Tuning a nanobody against a glycan binding protein Y3-like domain

The target was a glycan binding protein Y3-like domain-containing protein from Pleosporineae, possibly a single domain of it: MRVYSLISIAHAVSMVQAGCYVASTGLYGQSMKGADAAADDFCDDGLAGYFTEGQTKYRCFQLPNNKVEFWVGWTGSGGLSLKIDDCKKRLKDEINECSFGGESAVADWYFRVDPNWGEC

The starting binder was a nanobody of 124 residues: QVQLVESGGGLVQAGGSLRLSCAASGRITIIFAMGWFRQAPGKEREFVAAIRRFGGETYYADSVKGRFTISRDNAKNTVYLQMNSLKPEDTAVYYCAARGTSSKEVSASEFDYWGQGTQVTVSS

Folding the sequences together gives this model.
């Protein structure tokens, strides 16, 4: 199913796949603002930028009792660079739209942000 | 639309090994995970193993942990199931499956695309 529990995405791009996790103990809660700021820091520090074909980059933001994990992947042909502002926008969209975390694919780019209990 | 093609099934003696392959084609950019299910005659289809396309997380049914290994070759869009220490109870049709929706679940209902299946027979 292309839309997660909410079908109201009025103008979903035909190539966009997005979805929120619904059965998780990894709720952002009060960590959402920290996760949002971590997306900025990570995208400024190499989570964006150049990707080889099929490369996935990973970052983990440590909180006192939980963590927020970030993935960015390039699924298209050859190498390509992800602009810092696009990195920030897409990861923040995952954070702000999906309280339990989520993952999406946009124009051959993969984005995942996932809050969970435990340590990095 | 995604197409999945399995290969590598066959007849093997108990204790032996087989390696299954599943090649994906079509709109593979929408695939978040791929995996294997199996169905023995008279039984319900059961989960065997799965691997996330990105990040490489793997999941195994308890009955196969330590004996089976799932892996992915991103360049070939192919998932492999290395089956070692095979037992007669591993005899089944093995199905490759792929999921295009976000989920942390591994039940068959979460998988959108299915291969035709490949027979694995383990003799005593």

The site consisted of target strands, bearing Thr56, Glu103, Tyr110, Arg112 and Asp114, and loops that included Gly19, Tyr21 and Thr75. At the outset, the binder's CDR1 loop lay against target Gln17, Glu103 and Tyr110, CDR2 formed salt bridges with target Glu103 and Arg112, and CDR3 reached target Gly19, Tyr21 and Asp114. Residues are numbered sequentially along each chain, not by an antibody scheme.

Every structure and binding outcome described here came from computational prediction, and none was measured. Each mutant was compared with the parent sequence, meaning the best design up to that point.

Changing binder Thr29 to His and Glu57 to Asp was predicted to weaken binding. Thr29 in CDR1 had only grazed target Thr75, Ala105 and Asp108, while Glu57 in CDR2 had formed a salt bridge with target Arg112. Aspartate keeps the charge with less reach, which may have mattered, but the mutant could not be placed reliably on the target and neither edit could be singled out.

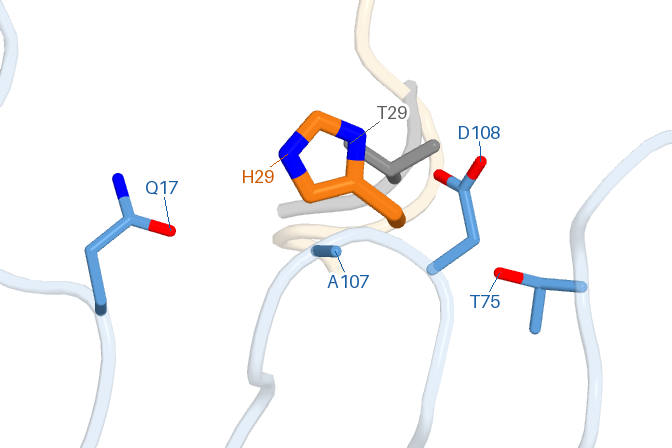
Binder Thr29 to His is shown near target Thr75 and Asp108, with the old side chain gray, the new one orange and target residues blue. Only one of the repeated predictions is pictured each time, with dashes for its possible hydrogen bonds; the discussion ignores those that don't recur across predictions.

The binder edits Arg52 to Lys and Phe54 to Leu were predicted to weaken binding greatly. In CDR2, Arg52 had paired with target Glu103 and rested against target Arg112 despite their shared charge, and Phe54 had lain on target Thr75 and Tyr110. The edits preserved charge and hydrophobicity, so the flat shapes of the original groups may have mattered, although there was no trustworthy model of the complex to check.

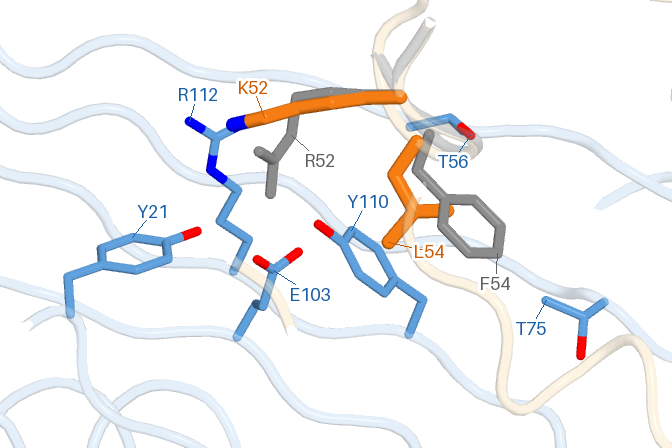
Binder Arg52 to Lys and Phe54 to Leu are overlaid on the parent's pose beside target Thr75, Glu103, Tyr110 and Arg112.

A mutant taking binder Ser102 to Asn and Ser103 to Asn showed a large predicted weakening of binding. In CDR3, Ser102 had hydrogen bonded to the backbone of target Gly19 and touched target Tyr21, while Ser103 had brushed target Tyr21 and Glu103. No dependable binding geometry emerged, perhaps because a larger amide did not fit so near the target backbone.

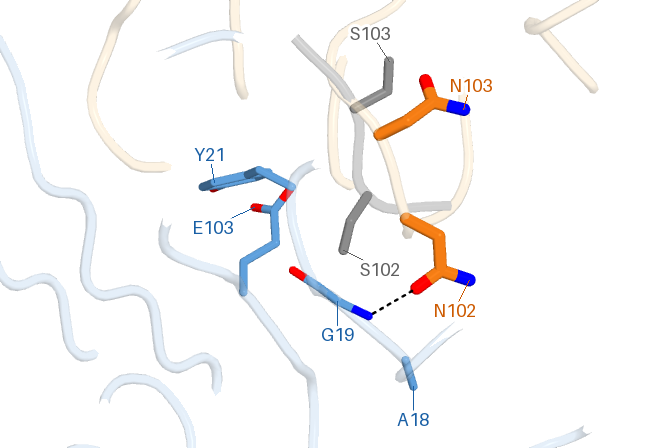
Binder Ser102 to Asn and Ser103 to Asn appear with target Gly19, Tyr21 and Glu103.

Editing binder Phe32 to Met and Ser103 to Lys weakened predicted binding. The ring of Phe32 in CDR1 had sat against target Gln17, Glu103, Ser104 and Tyr110, whereas Ser103 had made little contact. A flexible methionine may have replaced that broad packing poorly, but the mutant's placement was uncertain and the two effects could not be separated.

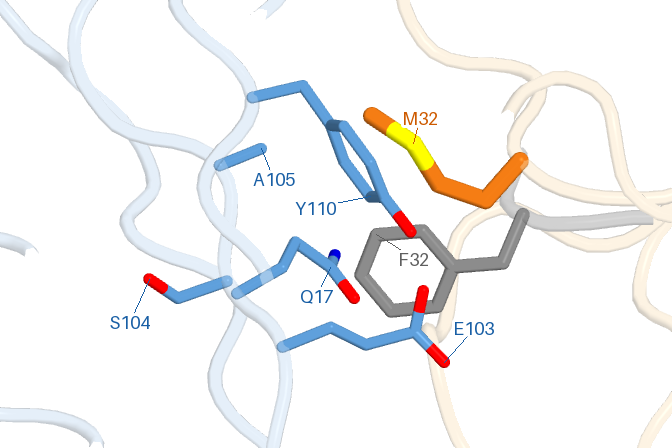
Binder Phe32 to Met is drawn among target Gln17, Glu103, Ser104 and Tyr110.

Changing binder Thr29 to Ala and Phe54 to His was predicted to strengthen binding greatly. Ala29 settled against target Asp108, which threonine had hardly reached. His54 kept the contact with target Tyr110, exchanged target Thr75 for Thr56 and Gly73, and hydrogen bonded to Thr56. A ring with polar nitrogens plausibly suited a patch offering both an aromatic surface and a hydroxyl, though the credit belonged to the pair. The backbone of binder Ser103 also gained a hydrogen bond to target Glu103. This mutant replaced the starting design as the parent sequence.

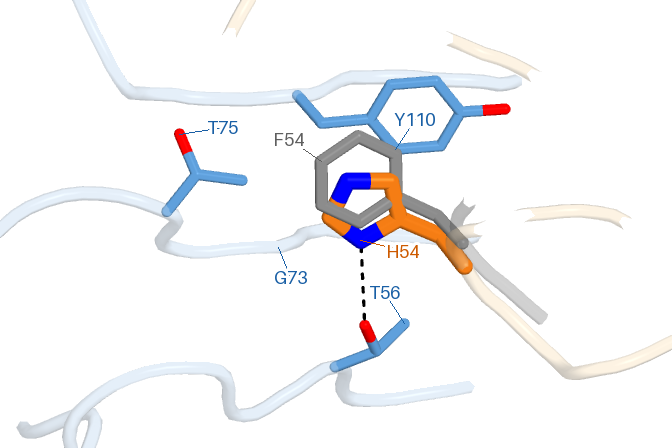
Binder Phe54 to His is shown with target Thr56, Gly73, Thr75 and Tyr110.

The binder edits Ser102 to Ala and Glu110 to Asp, both in CDR3, were predicted to strengthen binding. Ala102 gave up the hydrogen bond to the backbone of target Gly19 but nestled against target Gly19, Tyr21 and Glu103, suggesting that close packing could stand in for the hydroxyl. Binder residue 110 had no persistent target contact in either form, although an indirect effect remained possible. Both edits were carried forward.

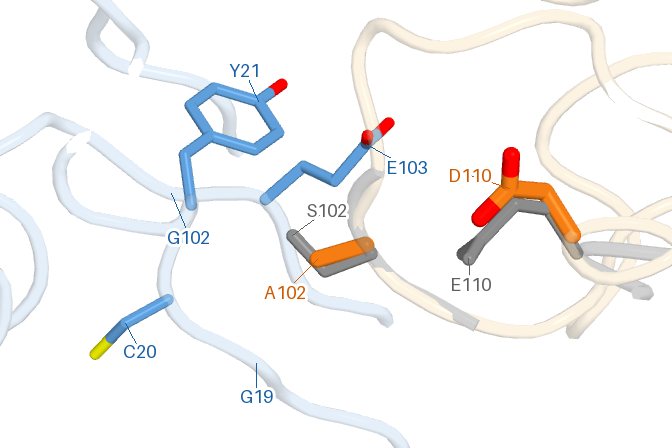
Binder Ser102 to Ala and Glu110 to Asp appear with target Gly19, Tyr21 and Glu103.

Taking binder Gly100 to Leu and Lys104 to Leu sharply weakened predicted binding. The backbone of Gly100 had hydrogen bonded to target Gln17, and Lys104 had lain along target Tyr21 and formed a salt bridge with target Asp114. Leucine cannot supply that charge, and replacing glycine restricts a backbone. Either could have disturbed CDR3, but the mutant had no reliable pose to inspect.

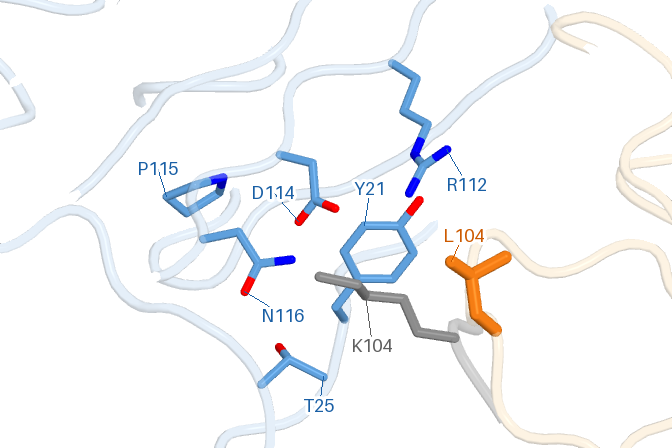
Binder Lys104 to Leu is overlaid on the parent's pose near target Tyr21, Arg112 and Asp114.

With binder Arg52 to Ile and Gly55 to Asn, binding was predicted to weaken severely. Isoleucine could not reproduce the arginine's salt bridge to target Glu103. Gly55 had only skimmed target Thr56 and Trp71, but its flexibility may have helped shape CDR2. The modelled complex was too uncertain to distinguish these explanations.

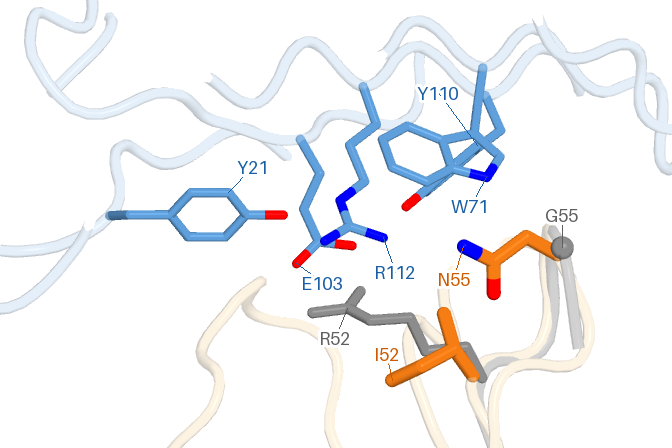
Binder Arg52 to Ile and Gly55 to Asn are superimposed on the parent's pose beside target Trp71, Glu103 and Arg112.

Editing binder Ala102 to Pro left predicted binding about the same. Proline still touched target Gly19 and Glu103, but no longer Tyr21. Elsewhere, binder Asn74 met target Gly54 and binder Lys104 hydrogen bonded to the backbone of target Pro115, while binder Arg99 lost a salt bridge to target Glu103. These changes may have cancelled out, and the parent sequence kept alanine.

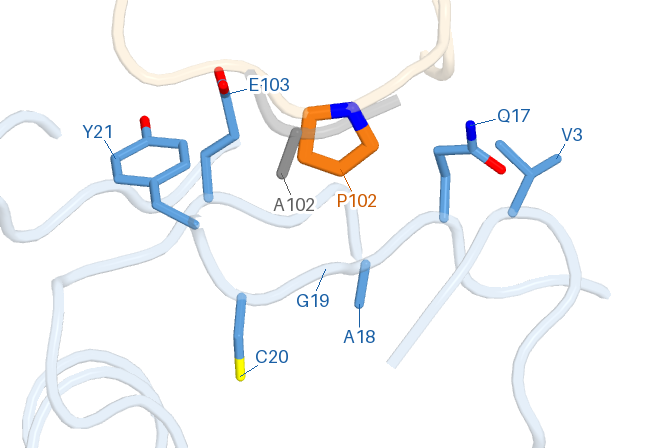
Binder Ala102 to Pro is drawn with target Gly19, Tyr21 and Glu103.

Changing binder His54 to Phe and Gly100 to Glu was predicted to weaken binding greatly. Phenylalanine covered target Thr56, Gly73, Thr75 and Tyr110 but could not hydrogen bond to Thr56. Glu100 retained the backbone bond to target Gln17, yet target Glu103 lost its links to binder Arg99 and Ser103. Either the less polar ring or the added negative charge could have been responsible.

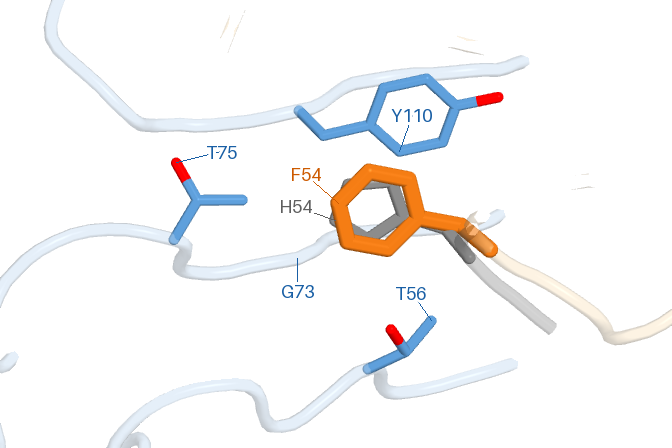
Binder His54 to Phe appears beside target Thr56, Gly73, Thr75 and Tyr110.

On its own, binder Arg52 to Leu was predicted to weaken binding. The salt bridge with target Glu103 disappeared, and leucine scarcely reached target Arg112. Arginine's pairing and packing therefore seemed to outweigh the cost of sitting near another positive charge.

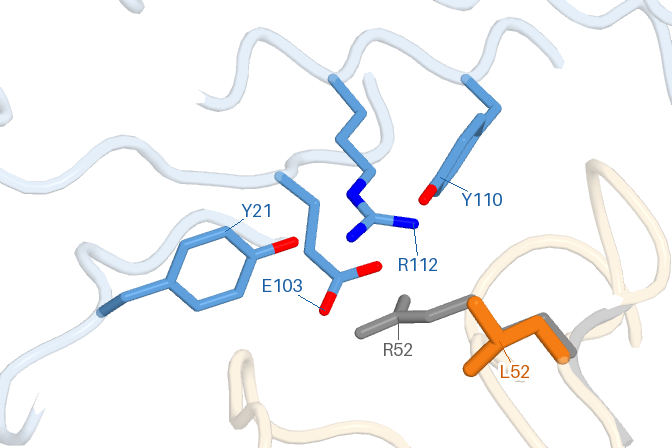
Binder Arg52 to Leu is shown with target Glu103 and Arg112.

The binder edits His54 to Phe and Ala102 to Ser brought a large predicted weakening of binding. Serine recovered its hydrogen bond to target Gly19 but stopped packing against target Glu103, and phenylalanine again lacked the bond to target Thr56. Binder Arg99 and Ser103 once more lost their bonds to target Glu103. That both returns to phenylalanine shared these losses pointed toward position 54, although neither isolated it.

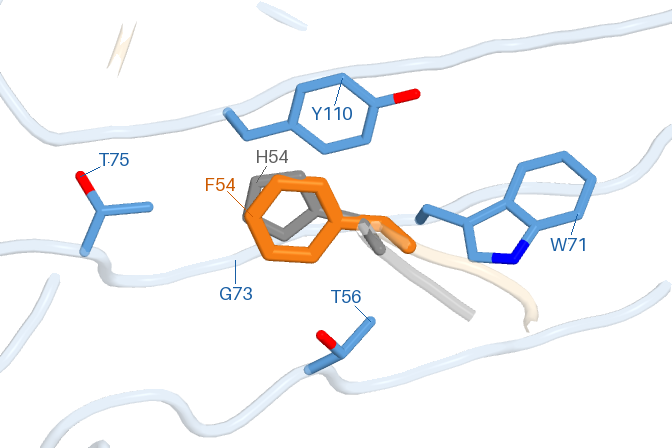
Binder His54 to Phe is drawn among target Thr56, Trp71, Gly73 and Tyr110.

Changing binder Arg52 to Tyr was predicted to weaken binding severely. Tyrosine still leaned on target Arg112, as aromatic rings often do with arginine, but offered no salt bridge to target Glu103. Packing alone appeared insufficient, though the contacts did not explain why tyrosine fared worse than leucine.

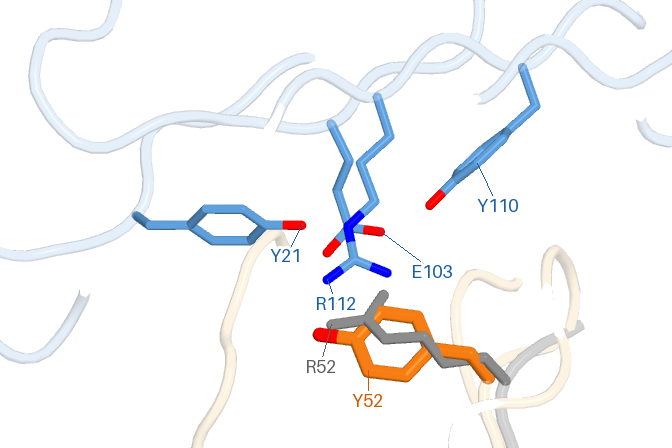
Binder Arg52 to Tyr appears with target Glu103, Tyr110 and Arg112.

For binder Arg27 to Lys with Arg52 to Asp, the prediction was much weaker binding. In CDR1, Lys27 lost the arginine's hydrogen bond to the backbone of target Ser14. Asp52 formed a salt bridge with target Arg112 instead of Glu103, and that glutamate also lost its contacts with binder Ala102 and Ser103. The new charge pair apparently could not repay these losses.

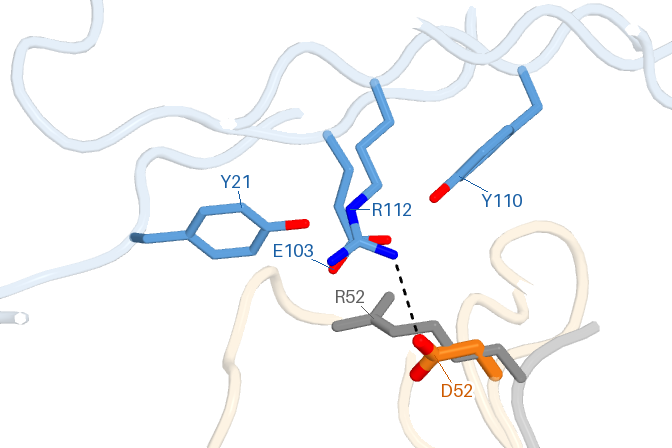
Binder Arg52 to Asp is shown near target Glu103 and Arg112.

On its own, binder Ser103 to Lys was predicted to strengthen binding. The backbone hydrogen bond to target Glu103 persisted, and the changes lay elsewhere. Framework Asn74 of the binder met target Gly54, binder Lys104 bonded to the backbone of target Pro115, and binder Ile30, Phe32 and Gly100 released target Gln17. Lysine formed no new salt bridge, so a shift in the binder's seating may have explained the gain. The result also cast suspicion on Met32 in the earlier pairing, though that mutant had a different background. Lys103 joined the parent sequence.

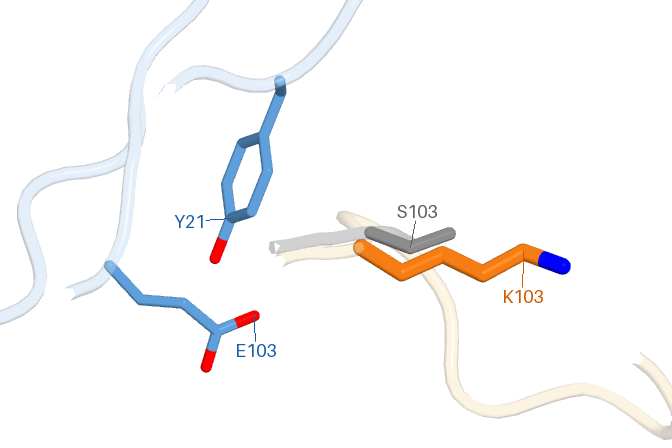
Binder Ser103 to Lys is drawn with target Tyr21 and Glu103.

Editing binder Arg53 to His and Lys104 to Asn greatly weakened predicted binding. Arg53 in CDR2 had rested on target Thr75. Lys104 had packed against target Tyr21, paired with Asp114, and hydrogen bonded to Asn116 and the Pro115 backbone, while its own backbone bonded to target Arg112. A short, neutral asparagine probably could not span these partners, but no credible pose emerged and His53 may have contributed.

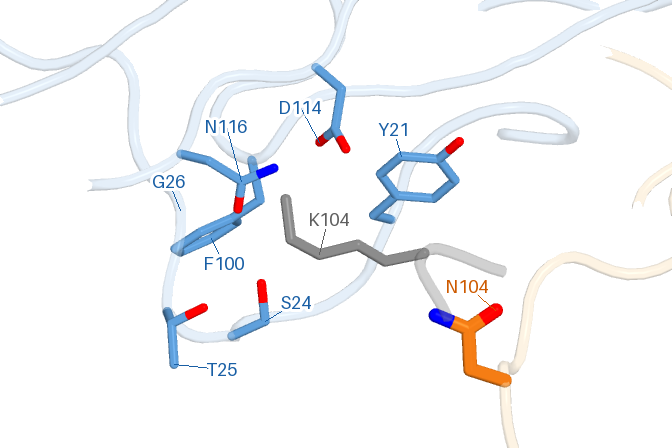
Binder Lys104 to Asn is overlaid on the parent's pose near target Tyr21, Asp114 and Asn116.

Changing binder Lys104 to Met was predicted to weaken binding sharply. The mutant could not be positioned with confidence. Methionine is nearly as long as lysine but lacks the ammonium group, so the likely cause was losing the salt bridge to target Asp114 and the nearby hydrogen bonds.

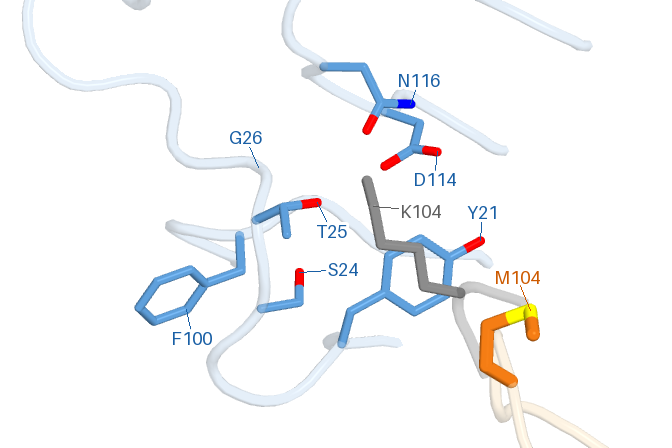
Binder Lys104 to Met is superimposed on the parent's pose beside target Tyr21, Asp114 and Asn116.

The best design overall carried Thr29 to Ala, Phe54 to His, Ser102 to Ala, Ser103 to Lys and Glu110 to Asp. Its interface was modelled with confidence, and it was predicted to bind far more strongly than the starting nanobody.

Its sequence was: QVQLVESGGGLVQAGGSLRLSCAASGRIAIIFAMGWFRQAPGKEREFVAAIRRHGGETYYADSVKGRFTISRDNAKNTVYLQMNSLKPEDTAVYYCAARGTAKKEVSASDFDYWGQGTQVTVSS

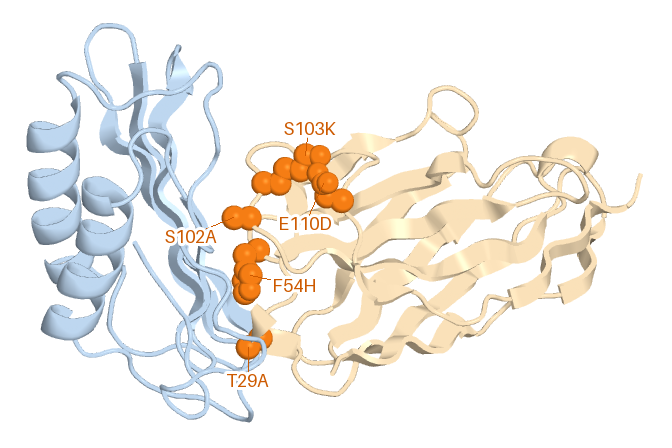
The whole final complex is shown with the target pale blue, the binder pale orange and the side chains that differ from the start as orange spheres.

The predictions favored a binder that met the target's acidic residues with long, positive side chains: Arg52 and Arg99 for target Glu103, and Lys104 for target Asp114. They also preferred lysine to serine at binder position 103. With less certainty, because the evidence came largely from paired edits, they favored an aromatic Phe32 against target Tyr110, a hydrogen-bonding His54 beside target Thr56, and compact residues at binder positions 29 and 102. The clearest things to avoid were uncharged replacements for binder Arg52 or Lys104, even ones of similar bulk. Easing the like-charge contact between binder Arg52 and target Arg112 never improved predicted binding when it sacrificed the salt bridge to target Glu103.